The target is a globin from Biomphalaria: MSLSDADKKALDASWKKLTAGADGKKNAGINLVLWMFANVPNMRAQFSKFNANQSDDALKGDAEFIKQVNVIVAALDGLLQSVNNPGQLQANLDKLAKSHVNLKIGLEFFGPLQQNIHSFIESALGVGAGSDEPKAWGNLIAAFNETLKKA

The starting binder is a nanobody, numbered sequentially along its chain: EVQLVESGGGLVQPGGSLRLSCAASGFDFRFYNMSWVRQAPGKGLEWVATITFFEGKTDYVDSVKGRFTISRDNAKKSLYLQMNSLRAEDTAVYYCAAARSKEEYGGLNFEYRGQGTLVTVSS

Folding the sequences together gives this model.
Amino acid sequence: MSLSDADKKALDASWKKLTAGADGKKNAGINLVLWMFANVPNMRAQFSKFNANQSDDALKGDAEFIKQVNVIVAALDGLLQSVNNPGQLQANLDKLAKSHVNLKIGLEFFGPLQQNIHSFIESALGVGAGSDEPKAWGNLIAAFNETLKKA
Amino acid sequence: EVQLVESGGGLVQPGGSLRLSCAASGFDFRFYNMSWVRQAPGKGLEWVATITFFEGKTDYVDSVKGRFTISRDNAKKSLYLQMNSLRAEDTAVYYCAAARSKEEYGGLNFEYRGQGTLVTVSS
């Protein structure tokens, strides 16, 4: 539901690190989506505009996959840019939850994401399980999941 | 079953070169930070090098900088260590290891570690 001040600080700092450099947002998005394909059951089947069962290299060269990655990154970036504005954050969460309900994509996918996102963040940033960053990302997904339940 | 299987060790003269390989299976190699660690005869473990998953950044213990190069091939699930200008003090069993955090590989508390391959640098 609500993000603590520590959560907001950790999210802002970590997003800057994950997206640093040339094409940083695209690279972060590719890594996250490939990780989701490996770590969220049946996630691949939710994408019909490209063959999600291709190899990683083939996906990186697939224009429809890259288009989807950019959509996901833009949505995530919008959430991260709004963490210090609770009204805007909730509006963005509401919009994302509504779009996922319309696509019939629910907690069967976002529950496992909430449970497992810490491991992606730990490895990507090289930080331990007790660190602020993995916890904050789990709390962000939890806030989305709370919104999704109400939609 | 997780496996990390090192190869490429052997006897080499000082100044020589060796290339170590590590074949990984049983876990998703793509999303782990991978390291080489070594244990010289009668000594404790020493961290040698790490290559990160996210940006492929490398870091090395000072004694091997400029001589050793760590690399990875995610498609082949393989980790490599090119060792040049070898010295007697590089003699050790070399282990391939996997971890997620700097606290793990900096503290030598790896999630997975292989059985090792022996490198002997001797005249």

Every structure here, and every gain, loss or lack of change in binding, is a computational estimate rather than a measurement.

Is the effect of Asp28Tyr on affinity positive, negative, or null? The binder's Asp28, in CDR1, only grazes the target's Ala38. The predicted effect is strongly negative, so the starting design remains the template on which candidates are built. This candidate cannot be placed reliably on the target, which leaves no contacts to explain the loss.

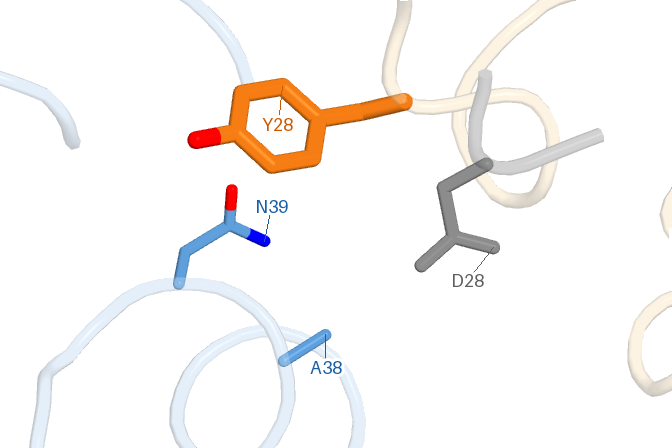
Asp28Tyr near target Ala38 and Asn39, with the old side chain in gray, the new one in orange and the target's residues in blue. These views use one predicted model apiece and draw its polar contacts as dashes; the description keeps to bonds found in a majority of the models.

After Phe54His, how well does this binder bind? Phe54, in CDR2, rests against the target's Leu18, Ala28, Asn31 and Ala124. Far less well than the template, by prediction, and no dependable binding position emerges. Histidine is smaller and more polar than phenylalanine, and probably a poor match for this largely nonpolar patch.

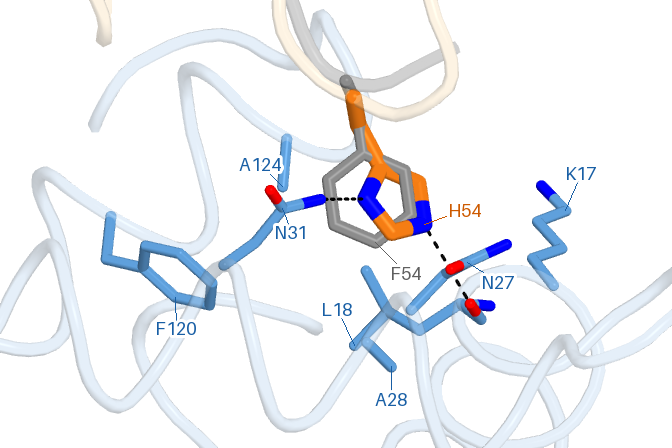
Phe54His among target residues including Leu18, Ala28, Asn31 and Ala124.

Could Phe54Tyr give the binder a tighter hold on the target? It keeps the ring that lies on that same patch and adds a hydroxyl. No, the predicted hold is looser, though the loss is smaller than with histidine. The placement is again uncertain, so we can only suppose that, in this template, the hydroxyl does not repay the cost of leaving water.

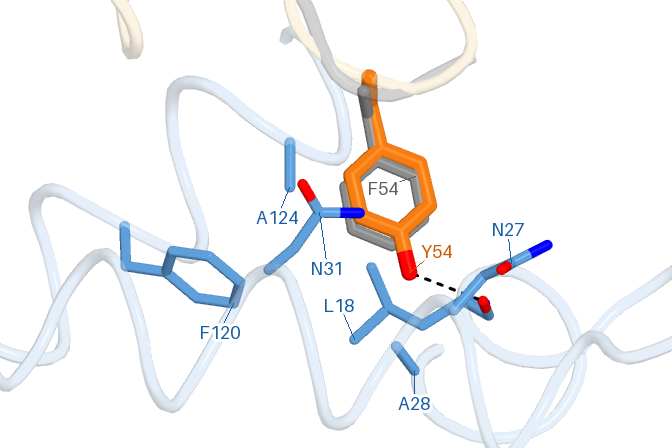
Phe54Tyr with target Leu18, Asn27, Ala28, Asn31, Phe120 and Ala124.

Would ordering Asn33Arg give us a better binder than we have now? Asn33, in CDR1, makes a hydrogen bond to the backbone of the target's Ser123. No, a far worse binder is predicted, with no convincing fit to the target. A short amide that reaches the target's backbone probably occupies too tight a space for a long, charged arginine.

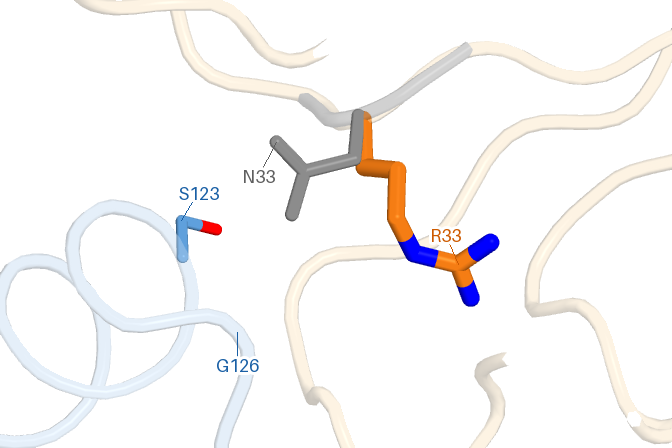
Asn33Arg, overlaid on the template's pose, beside target Ser123 and Gly126.

With Phe53Gln, would the binder hold the target more firmly? Phe53, in CDR2, lies against the target's Phe120, Ser123 and Ala124. No, it is expected to hold much less firmly, and its position becomes unclear. A flexible, polar glutamine likely cannot replace a broad ring against the target's phenylalanine and alanine.

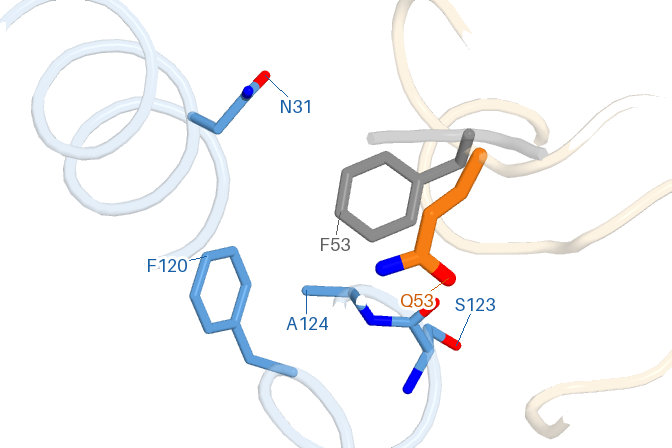
Phe53Gln, overlaid on the template's pose, with target Asn31, Phe120, Ser123 and Ala124.

So if we introduce Glu55Phe, does binding go down? Glu55, also in CDR2, just brushes the target's Lys17 and Ala20. No, predicted binding goes up, and this candidate becomes the template. The new ring settles against the target's Leu18. The likely gain comes from trading a little-used charge for a nonpolar contact that extends the patch under the binder's Phe54.

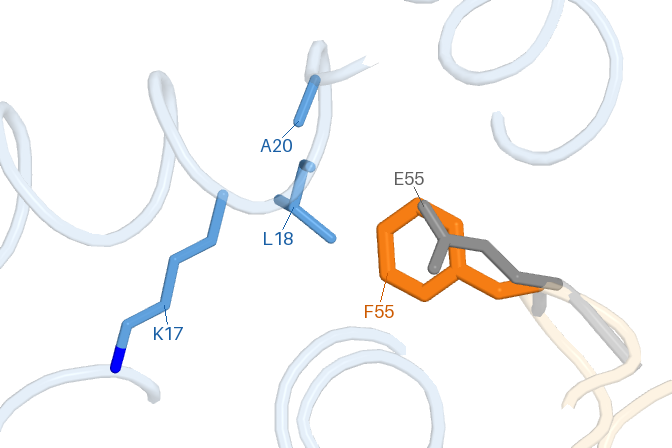
Glu55Phe beside target Lys17, Leu18 and Ala20.

Is the effect of Gly106Tyr positive, negative, or null? Gly106 sits in CDR3 and makes no lasting contact with the target. The computed effect is positive, and Tyr106 joins Phe55 in the template. The tyrosine makes no lasting contact either, but the binder's Arg100 now leans on target Glu122, and its Lys102 on target Gly126. Replacing a flexible glycine may steady the loop in a shape that suits those neighbors.

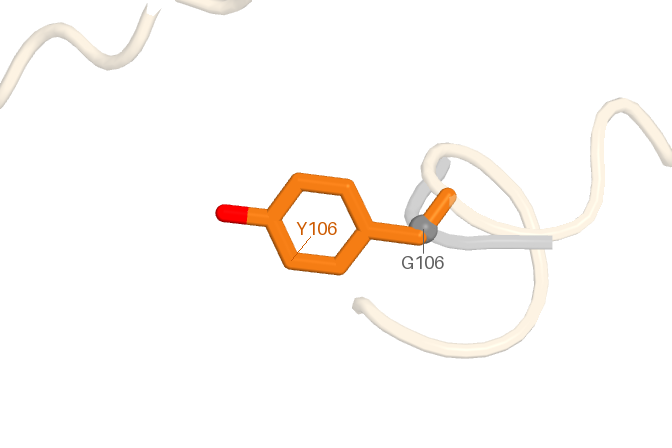
Gly106Tyr, with no target residue close enough to be drawn.

After Phe31Leu, Tyr32Asp and Phe54Thr together, how well does the binder bind? In CDR1, Phe31 covers the target's Leu34 and Trp35 and makes a backbone hydrogen bond to its Ser123, which the binder's Tyr32 scarcely reaches. Phe54 now meets target Phe120 as well as its earlier partners. Much less well than the template, the prediction says, with no trustworthy placement. Removing three rings probably strips away much nonpolar contact, but we cannot blame any one substitution.

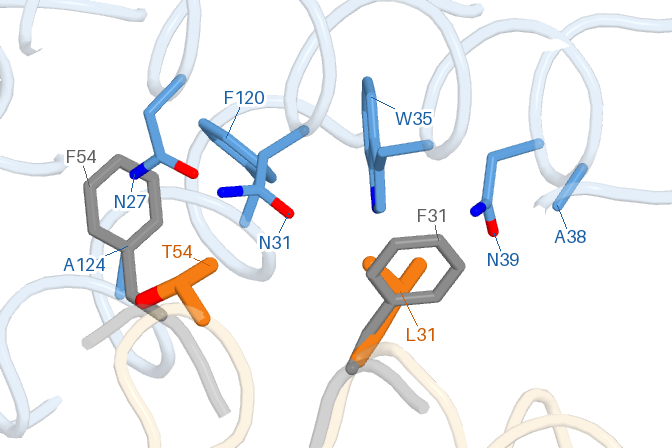
Phe54Thr and Phe31Leu, overlaid on the template's pose, with target residues including Asn31, Trp35, Phe120 and Ala124.

Could Ser101Gly tighten the binder's hold? Ser101, in CDR3, sits against the target's Val127. No, the modelled hold is far looser. Glycine only skims the target's loop from Gly126 to Gly128, and the binder's Lys102 no longer nestles against Gly126. Losing the side chain probably both removes a contact and lets CDR3 move more freely.

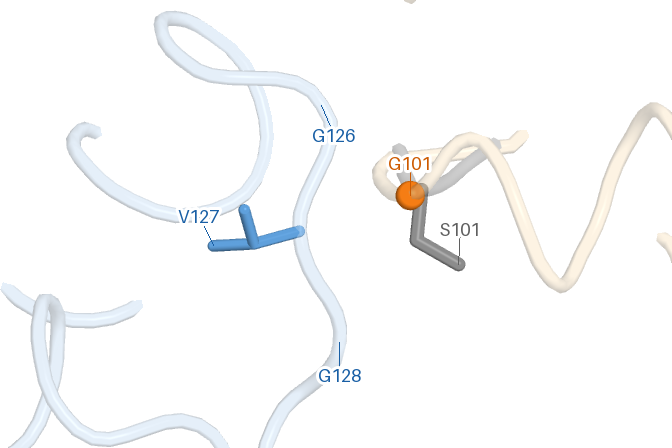
Ser101Gly beside target Gly126, Val127 and Gly128.

Would ordering Phe31Leu, Phe54Leu and Arg100Lys together give us a better binder? The two rings cover the target's patches around Trp35 and Leu18, while Arg100, in CDR3, touches target Ser119, Glu122 and Ser123 and forms a salt bridge with that glutamate. No, the prediction is a far worse binder, without a well-defined pose. Each substitution preserves nonpolar character or charge, so shape and reach seem to matter too, though the three effects cannot be separated.

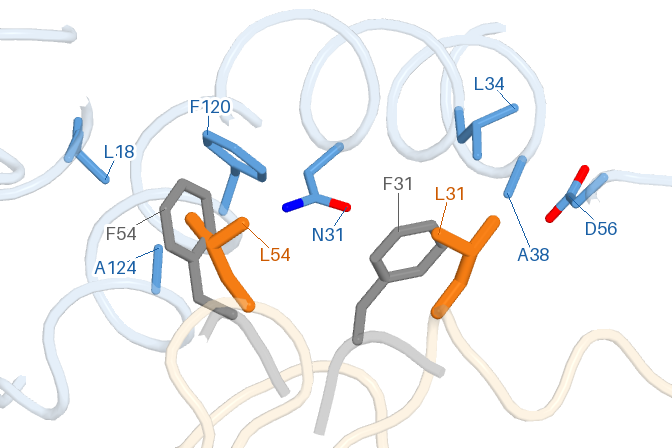
Phe54Leu and Phe31Leu with target residues including Leu18, Asn31, Leu34 and Phe120.

With Asp28Tyr, Phe54Tyr and Glu104Ser, would the binder hold on more firmly? Asp28 lightly touches target Ala38 and Asn39, Phe54 occupies its familiar patch, and Glu104, in CDR3, has no consistent target contact. Yes, more firmly by prediction, and all three substitutions enter the template.

The binder's Tyr28 lies against target Ala38 and Asn39 and hydrogen-bonds to the backbone of Ala38. Its Tyr54 touches target Leu18, Asn31 and Ala124 and hydrogen-bonds to the backbone of Leu18. Elsewhere, the binder's Arg100 gains a hydrogen bond to the backbone of target Ser119, while its Phe53 and Phe55 lose contact with target Asn31 and Leu18, respectively. The new bonds may explain the gain, yet each tyrosine alone is unfavorable in the starting design. We cannot tell whether their pairing, Ser104 or the substitutions already carried forward make the difference.

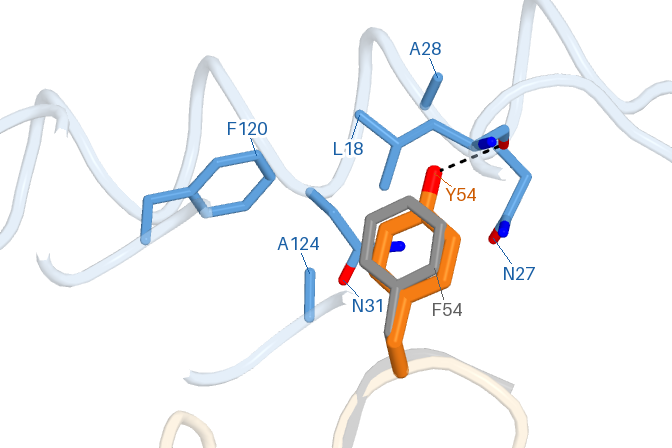
Phe54Tyr among target residues including Leu18, Asn31, Phe120 and Ala124.

So if we introduce Ser101Ala, does binding go down? Ser101 still rests on the target's Val127. No, predicted binding holds about steady, and the template keeps its serine. Alanine preserves the Val127 contact, while the binder's Arg100 trades its hydrogen bond to target Ser119 for a salt bridge with Glu122. Set beside the glycine result, this suggests that a small side chain matters here and its hydroxyl is dispensable.

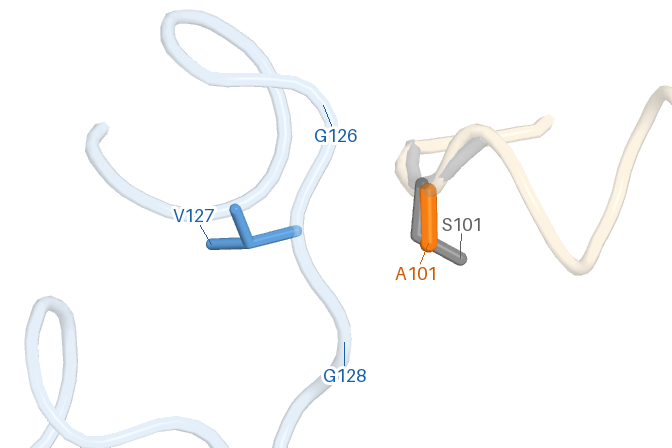
Ser101Ala beside target Gly126, Val127 and Gly128.

Is the effect of Tyr54Trp on affinity positive, negative, or null? Tyr54 contacts the target's Leu18, Asn31 and Ala124, with its hydrogen bond to the Leu18 backbone. The predicted effect is negative, so tyrosine stays. Tryptophan keeps those interactions and also reaches target Ala28 and Phe120, and the binder's Arg100 makes the same trade as in the previous candidate. The contacts do not explain the loss, though the larger ring may fit with some strain.

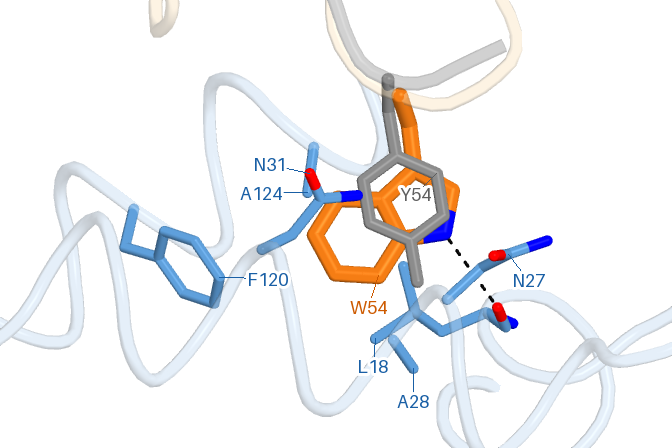
Tyr54Trp with target Leu18, Asn27, Ala28, Asn31, Phe120 and Ala124.

After Arg30Val, how well does this binder bind? Arg30, in CDR1, lies against the target's Asp56 and forms a salt bridge with it, but also sits near the like charge of target Lys60. Less well than the template, by prediction. The short valine finds no stable contact, which suggests that the interaction with Asp56 is worth more than the nearby repulsion costs.

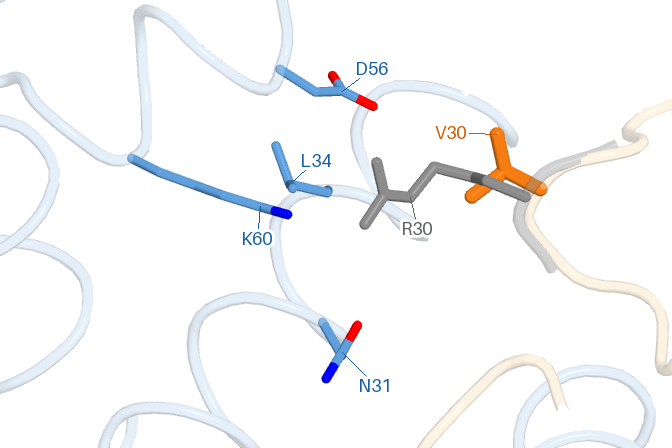
Arg30Val with target Asn31, Leu34, Asp56 and Lys60.

Could Tyr28His, Phe53Val and Arg100Phe together give a tighter hold? Tyr28 meets target Ala38 and Asn39, Phe53 meets target Phe120, Ser123 and Ala124, and Arg100 runs along target Ser119, Glu122 and Ser123. No, the computed hold is far looser, and no reliable complex emerges. Shrinking two aromatic side chains and removing a positive charge beside a glutamate could all contribute, in shares we cannot assign.

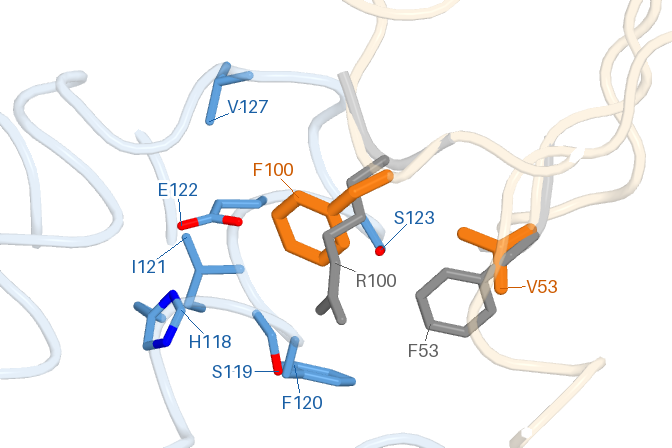
Arg100Phe and Phe53Val, overlaid on the template's pose, with target residues including Ser119, Phe120, Glu122 and Ser123.

The best design overall carries Asp28Tyr, Phe54Tyr, Glu55Phe, Glu104Ser and Gly106Tyr. It is predicted to bind far better than the starting nanobody, through a confidently modelled interface.

Its sequence is: EVQLVESGGGLVQPGGSLRLSCAASGFYFRFYNMSWVRQAPGKGLEWVATITFYFGKTDYVDSVKGRFTISRDNAKKSLYLQMNSLRAEDTAVYYCAAARSKESYYGLNFEYRGQGTLVTVSS

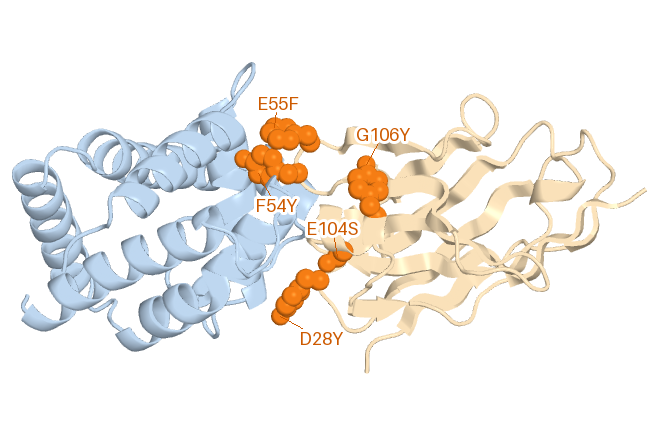
The whole final complex, with the target in pale blue, the binder in pale orange and the side chains that differ from the start as orange spheres.

What, then, does this target want from a binder? The predictions favor aromatic rings against its helices: binder Phe31 on target Leu34 and Trp35, Phe53 on target Phe120 and Ala124, and phenylalanine or tyrosine at position 54 beside target Leu18. Tyrosines at binder positions 28 and 54 add hydrogen bonds to the target's backbone, but are favored only as tried together, alongside Ser104, Phe55 and Tyr106. The last two each help when introduced, although neither keeps a steady target contact in the final design.

Around the rings, the predictions favor a binder with Arg30 to pair with target Asp56, a compact Asn33 to reach the backbone of target Ser123, and serine or alanine at position 101 against target Val127. The binder's Arg100 and Lys102 add hydrogen bonds to the target's backbone, though neither is tested alone. The substitutions to avoid are those that put smaller or much more polar side chains in place of the central rings, tryptophan at 54, arginine at 33, valine at 30 or glycine at 101.